The target is a DUF5615 domain-containing protein.

Target sequence: MPRKFHKHKLLLDEGLYPKNVLRRTNNRHNVKHIKHDLNKGGIKDEEVYEIARKQKRIIITYNNDDFRKLAKKSEDTGVIGIAQGITPEELDKRLNSLLSKSSGKSFYGKYTPLSHNG

Starting nanobody sequence: QVQLVESGGGMVQPGGSLRLSCAASGFSSSISRMSWVRRAPGKGPEWVSTIKLLSGSTNYADSVKGRFTISRDNAKNTLYLQMNSLKPEDTALYYCAATDVIEAKIHWGQGTQVTVSS

In silico complex, binder last:
Amino acid sequence: MPRKFHKHKLLLDEGLYPKNVLRRTNNRHNVKHIKHDLNKGGIKDEEVYEIARKQKRIIITYNNDDFRKLAKKSEDTGVIGIAQGITPEELDKRLNSLLSKSSGKSFYGKYTPLSHNG
Amino acid sequence: QVQLVESGGGMVQPGGSLRLSCAASGFSSSISRMSWVRRAPGKGPEWVSTIKLLSGSTNYADSVKGRFTISRDNAKNTLYLQMNSLKPEDTALYYCAATDVIEAKIHWGQGTQVTVSS
Repeated sequence: MPRKFHKHKLLLDEGLYPKNVLRRTNNRHNVKHIKHDLNKGGIKDEEVYEIARKQKRIIITYNNDDFRKLAKKSEDTGVIGIAQGITPEELDKRLNSLLSKSSGKSFYGKYTPLSHNG
Repeated sequence: QVQLVESGGGMVQPGGSLRLSCAASGFSSSISRMSWVRRAPGKGPEWVSTIKLLSGSTNYADSVKGRFTISRDNAKNTLYLQMNSLKPEDTALYYCAATDVIEAKIHWGQGTQVTVSS
């Protein structure tokens, strides 16, 4: 059975680095940044969620109670939560690893924490 | 050069309050978020709270939620942490951090000591 690499659609929250900083992830996946690519910096978390829902993108954001609550509201998007102290290099490596191990809808309708070595 | 200088630490009895400040200089639009991180004796760093600079969205660790309030004075480039109902467990060196999305790194202050004891 041919194994298709799944190219995820991601939406980076405004607090995160631009997609070109996350080079490994950006080379393999369809990445947009809410501020740098969509010109919608400064909007509320609910508005970010609605954009992600309409575009069927998985939201990447630092751990946040608002997104934890929002993540359950729709099966058309999901949230991956990032530890607050993670470096950009470690973020890129771990995010790419997580996405490589998971198929299309694995992250939808829920909040998935990105684990890190402590 | 981004420089962060914390102040406002001190000794306080349980149930007391303190307000920490973090004065930022050399600040540019490259800073997407600012955070408070604390290090208790014999422990690693613990994230406390974050504010996104453009949206103003805030987030808190469960251990401080309802007791601590992060805020920022945009005109003065100063970050605050209002700490109420302090407990001995809040004793730590408190650091200000700023995430720089262009240099892809986190800038750190040197910290201010908070001691909560009888």

All structures and mutation effects described here are inferred from computed models of the complex, not measured.

## Arginine at 55

S55R on the binder: predicted binding far down against the starting design, the first incumbent. In CDR2, Ser55 hydrogen-bonds to target Glu14 and rests against target Gly42. Arginine probably cannot fit so close to these loops, though the variant yields no reliable complex to inspect.

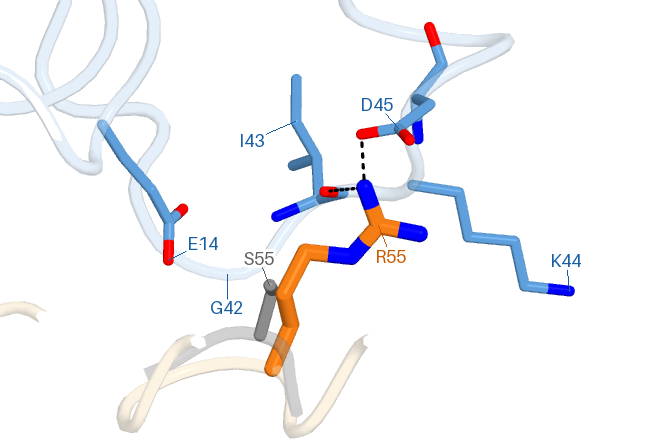
S55R near target Glu14 and Gly42, with the old side chain gray, the new one orange and target residues blue. Only one of the repeated predictions is pictured each time, with dashes for its possible hydrogen bonds; the discussion ignores those that don't recur across predictions.

## Aspartate at 59

When N59D is introduced into the incumbent, predicted binding is weakened. Aspartate at this CDR2 position still touches target Asn64 but loses asparagine's hydrogen bonds to the target backbone at Asn63 and Asp65. Its side chain cannot donate a hydrogen bond, and its charge may repel Asp65.

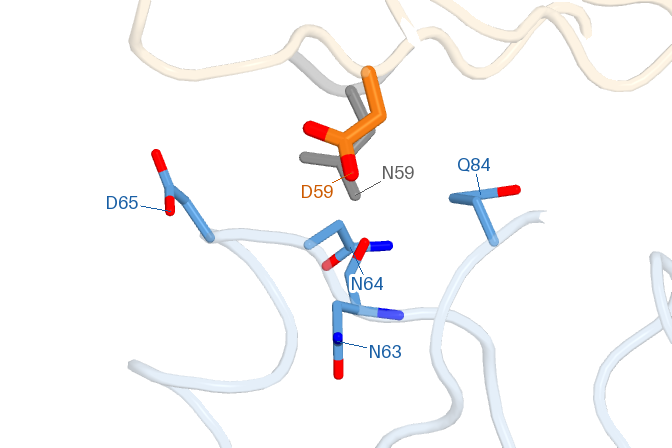
N59D beside target Asn63, Asn64 and Asp65.

## Phenylalanine at 101

The modelled interaction between the target and the V101F variant suffers badly. Val101 of CDR3 lies against target Tyr17, whereas the variant has no dependable placement. Both side chains are hydrophobic, so the ring's bulk is the likely difficulty.

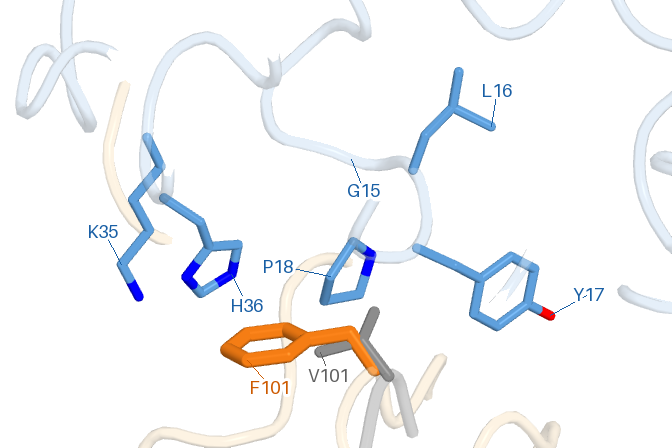
V101F near target Tyr17 and Pro18.

## Positions 59, 101 and 104

For N59S+V101I+A104M, we'd expect binding to be much weaker than the incumbent's. The mutations shorten the binder's hydrogen-bonding Asn59 and enlarge two CDR3 residues that meet target Tyr17. No trustworthy complex emerges, and the loss cannot be assigned to any one change.

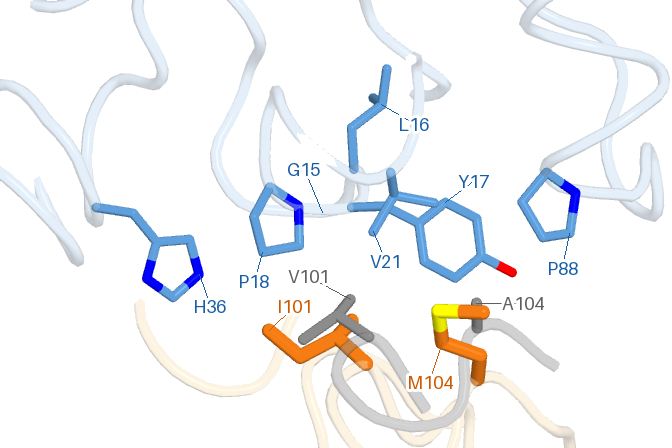
V101I and A104M near target Tyr17, Pro18 and Pro88.

## Methionine at 99

For T99M, predicted binding is lower. Methionine preserves this CDR3 position's contact with target Tyr17, but binder Asn59 loses its hydrogen bond to the backbone of target Asp65. The longer side chain may shift how the nanobody sits.

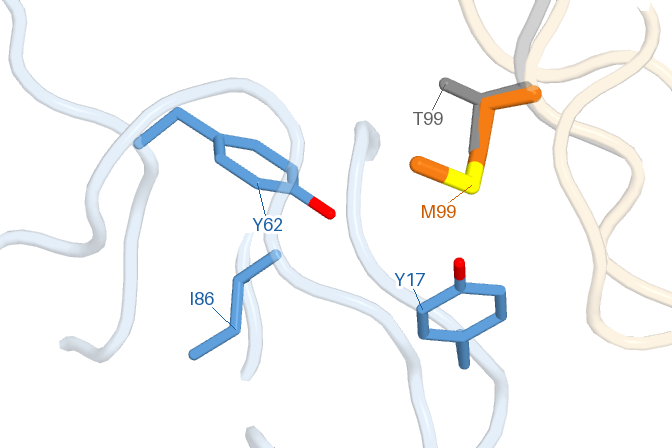
T99M near target Tyr17, Tyr62 and Ile86.

## Valine at 100

D100V on the binder sends predicted binding sharply down. Asp100 only grazes target Tyr17, and the variant cannot be placed reliably, so contacts do not explain the loss. The aspartate may help shape CDR3.

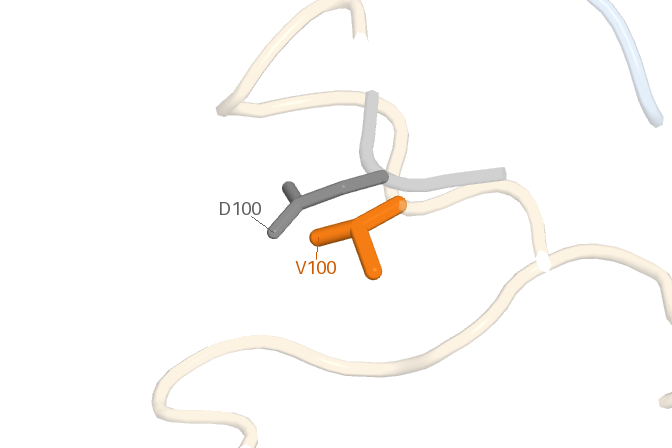
D100V, with no target residue near enough to draw.

## Serine at 52

When K52S is introduced, predicted binding is greatly weakened. Lys52 of CDR2 forms salt bridges with target Asp13 and Asp45 and leans on target Glu14. Serine has neither the charge nor the reach to join those aspartates, which probably explains why no convincing complex results.

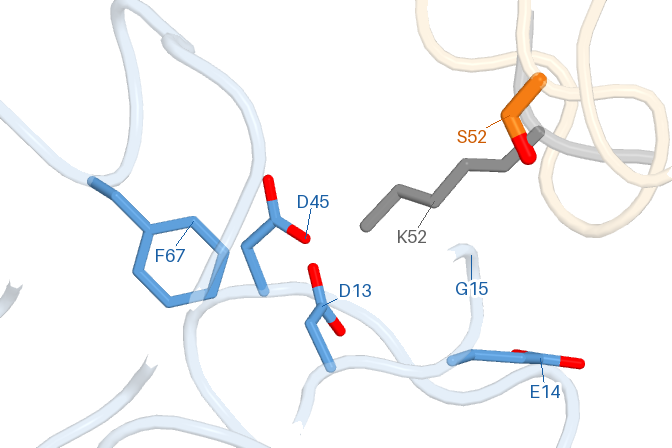
K52S near target Asp13, Glu14 and Asp45.

## Positions 54, 55 and 57

The computed interaction with the L54I+S55H+S57N variant suffers severely. In the incumbent's CDR2, Leu54 meets target Lys35, Gly41 and Gly42, Ser55 bonds to target Glu14, and Ser57 makes only glancing contact. Added branching and bulk may crowd this loop, but the variant's placement is uncertain and the mutations' effects cannot be separated.

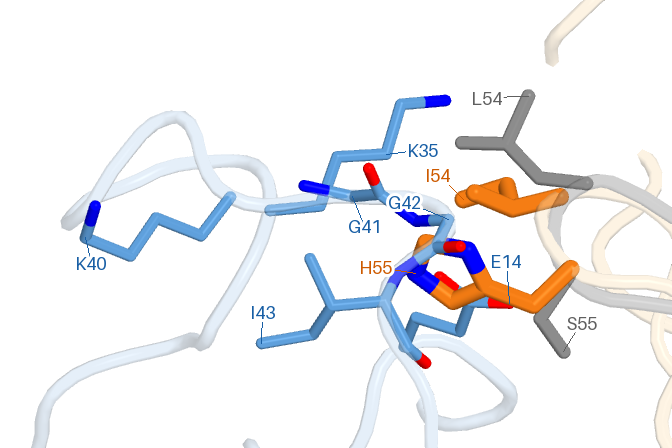
S55H and L54I, laid onto the earlier design's pose, near target Glu14, Lys35 and Gly42.

## Isoleucine at 105

For K105I, we'd expect weaker binding than the incumbent's. Lys105 of CDR3 brushes target Tyr17, while isoleucine finds no lasting contact. Elsewhere, binder Ser29 and Arg33 gain hydrogen bonds while Ser32, Leu54 and Asn59 lose contacts, suggesting an indirect effect on the fit.

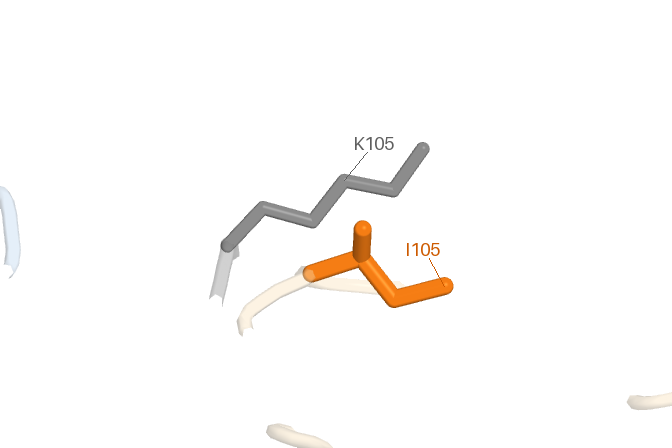
K105I, with no target residue within drawing range.

## Positions 50, 54 and 59

For T50Y+L54N+N59T, predicted binding is about steady, and the incumbent stays. Binder Tyr50 lies against target Tyr62 and Gln84, and binder Asn54 trades leucine's packing for a hydrogen bond to target Glu14. Meanwhile, binder positions 55 and 59 lose their hydrogen bonds. Gains and losses may be cancelling.

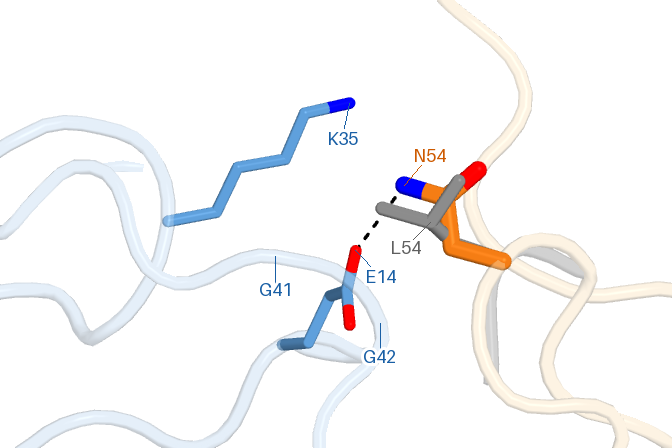
L54N near target Glu14, Lys35, Gly41 and Gly42.

## Valine at 54

L54V on the binder: predicted binding far down against the incumbent. The variant has no well-defined binding position. Shorter than leucine and branched closer to the backbone, valine may miss target Lys35, Gly41 and Gly42 or strain the CDR2 loop.

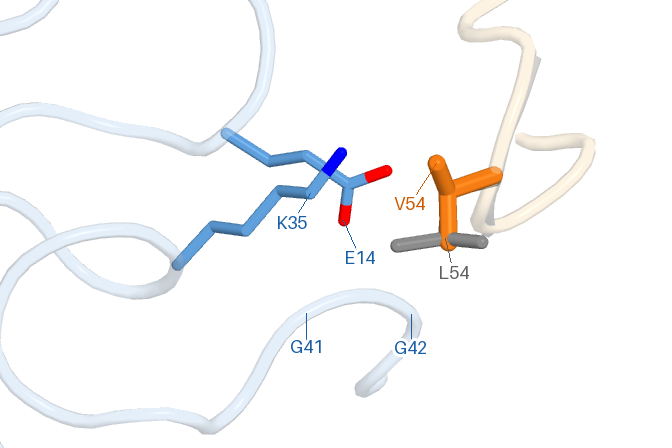
L54V near target Lys35, Gly41 and Gly42.

## Asparagine at 52

When K52N enters the incumbent, modelled binding is greatly weakened. As with serine, no reliable complex appears. A short polar group seems a poor substitute for a positive charge that reaches target Asp13 and Asp45.

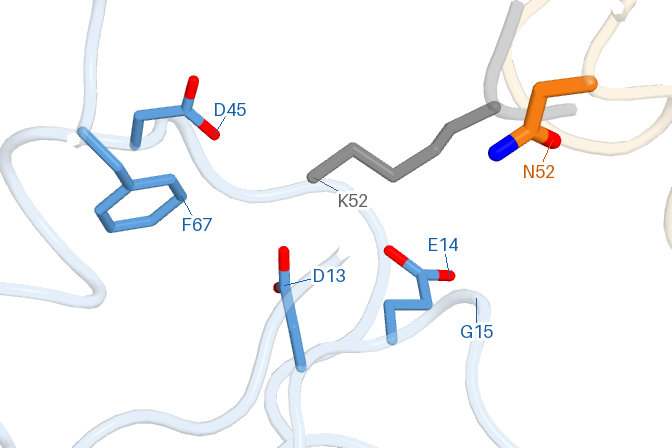
K52N near target Asp13 and Asp45.

## Isoleucine at 57

The predicted interaction with the S57I variant is essentially unaffected. Serine skims target Asp45 and Asn64, whereas isoleucine settles against target Lys44. Binder Arg33 gains a hydrogen bond to the target backbone, but binder Asn59 loses its own. The trade appears even, and the mutation is not kept.

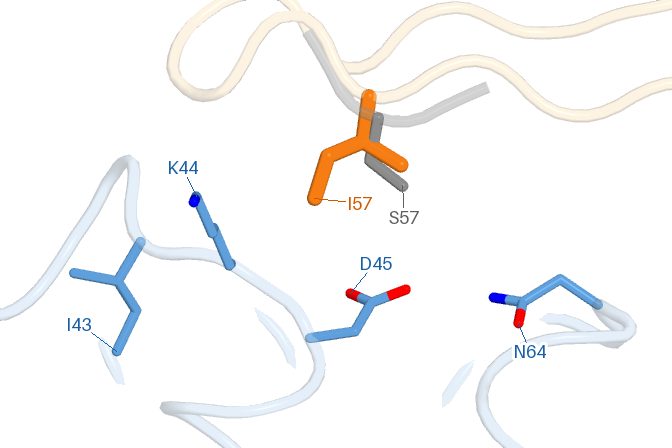
S57I near target Lys44, Asp45 and Asn64.

## Serine at 104

For A104S, we'd expect binding weaker than the incumbent's. Ala104 of CDR3 nestles against target Tyr17 and Pro88. Serine hardly engages them, and binder Ser55 loses a hydrogen bond to target Glu14. A hydroxyl probably suits this largely nonpolar patch poorly.

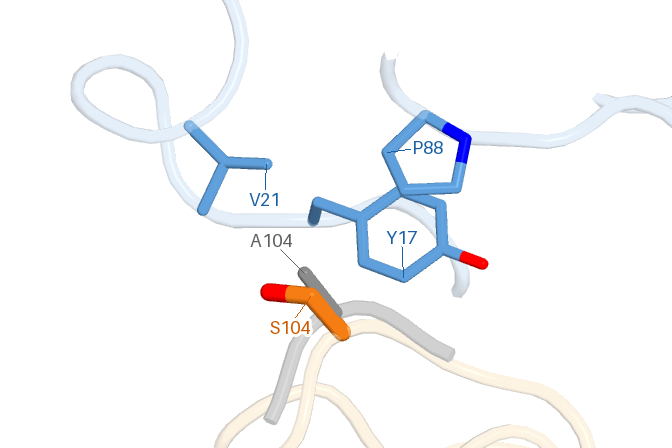
A104S near target Tyr17, Val21 and Pro88.

## Tyrosine at 50

For T50Y, predicted binding is higher, and the variant becomes the incumbent. Threonine at this CDR2 position hydrogen-bonds to target Gln84. Tyrosine instead presses against target Tyr62 and Gln84 and hydrogen-bonds to target Asn64 and the Asn63 backbone. Its ring seems to fill available space while carrying a hydroxyl to new partners.

Nearby, binder Ser35 gains a bond to target Gln84 and framework Trp47 reaches target Gly85, although binder Leu54 leaves target Gly42. The result suggests that L54N+N59T masks tyrosine's benefit in the earlier combination.

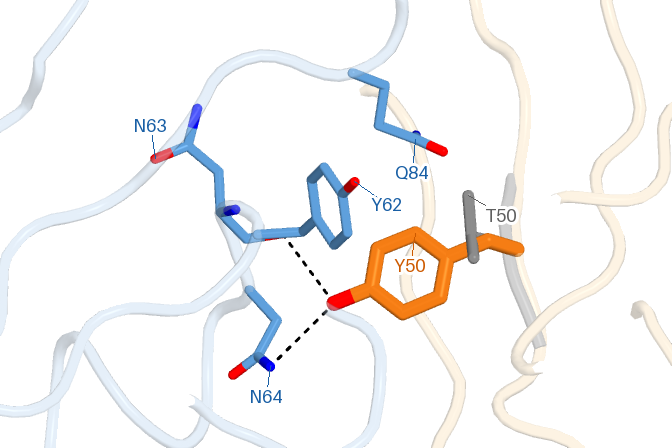
T50Y among target Tyr62, Asn63, Asn64 and Gln84.

## Positions 29, 33 and 59

S29D+R33M+N59Y on the binder moves predicted binding up against the T50Y incumbent, and all three mutations are carried forward. In CDR1, position 29 stays at the fringe of target Lys35, while Met33 keeps arginine's packing against target Tyr62 without its hydrogen bonds to Tyr62 and Gln84. Binder Tyr59 exchanges hydrogen bonds for packing against target Asn63 and Gln84, and binder Ser35 loses its bond. These contacts do not readily explain the gain.

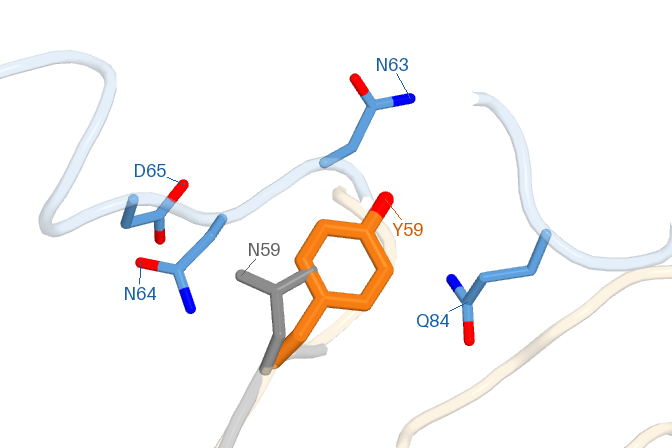
N59Y near target Asn63, Asp65 and Gln84.

## Positions 32, 54 and 57

When S32T+L54I+S57G is introduced, predicted binding is greatly weakened. Binder position 32 loses its hydrogen bond to the backbone of target Gly15, position 54 shifts from target Gly41 to Gly42, and glycine removes the bond that the incumbent's Ser57 makes to target Asp45. Any of these could contribute.

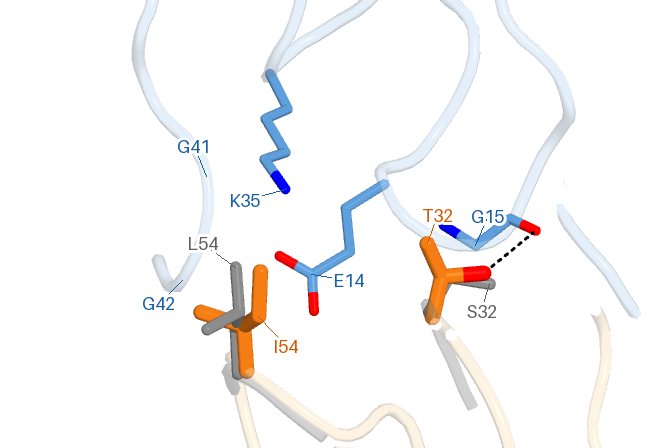
L54I and S32T near target Gly15, Lys35, Gly41 and Gly42.

## Asparagine at 59

The modelled interaction with the Y59N variant benefits, making it the incumbent. Asparagine recovers its hydrogen bonds to the target backbone at Asn63 and Asp65, which appear to outweigh tyrosine's packing. Binder Met33 and Ser35 gain contacts with target Gln84, and target Glu14 gains a bond to binder Leu54 while losing one to Ser55. With position 59 restored, the advantage over T50Y alone belongs to S29D+R33M, though neither mutation is tested singly.

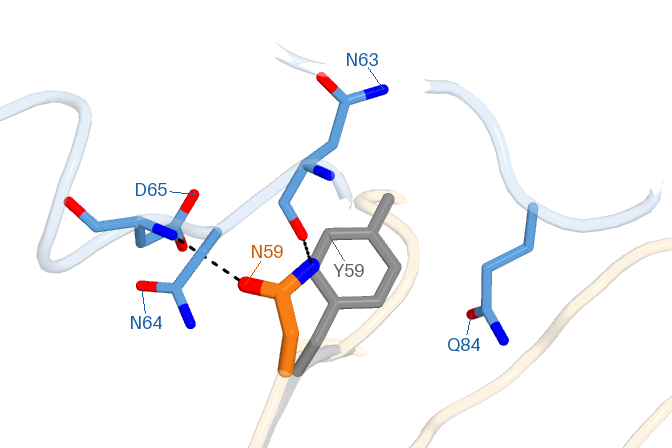
Y59N beside target Asn63, Asn64 and Asp65.

## Proline at 52

For K52P, we'd expect binding far weaker than the incumbent's. Proline cannot form lysine's salt bridges to target Asp13 and Asp45 and may also distort CDR2. The prediction offers no dependable arrangement of the two proteins.

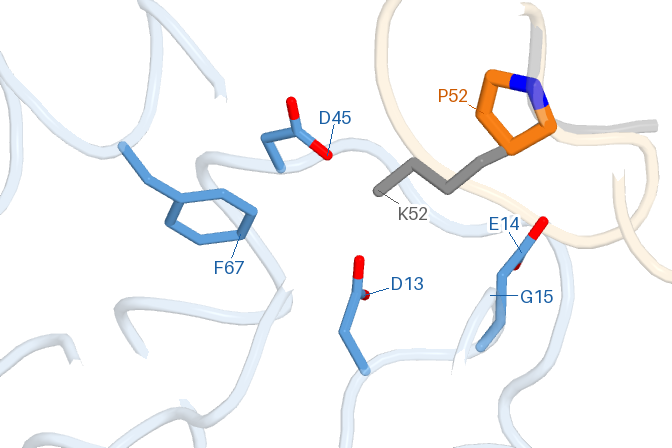
K52P, laid onto the earlier design's pose, near target Asp13 and Asp45.

## What the target favors

The best design carries S29D+R33M+T50Y. Its interface is modelled with confidence, and its predicted binding is far stronger than the starting design's.

Final sequence: QVQLVESGGGMVQPGGSLRLSCAASGFSDSISMMSWVRRAPGKGPEWVSYIKLLSGSTNYADSVKGRFTISRDNAKNTLYLQMNSLKPEDTALYYCAATDVIEAKIHWGQGTQVTVSS

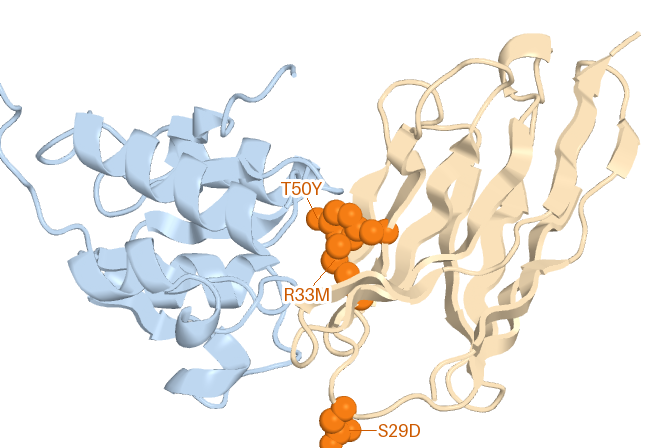
The final complex, with the target pale blue, the binder pale orange and side chains that differ from the start as orange spheres.

The predictions favor an interface centered on the binder's CDR2. Lys52 supplies a long, positive side chain for target Asp13 and Asp45, and every neutral replacement tried is very costly. Tyr50 combines aromatic packing against target Tyr62 and Gln84 with hydrogen bonding. Asn59 offers the target backbone a neutral amide, preferred over aspartate or tyrosine. Leucine is favored over valine at 54, and serine over arginine at 55, while 57 tolerates isoleucine.

Around target Tyr17, the models prefer the binder's compact Thr99, Val101 and Ala104, and disfavor more bulk at 99 or 101 or a hydroxyl at 104. In CDR1, they favor the Asp29 and Met33 combination, with Ser32 still bonded to target Gly15. They also argue against hydrophobic replacements for binder Asp100 and Lys105, which appear to matter despite scarcely meeting the target.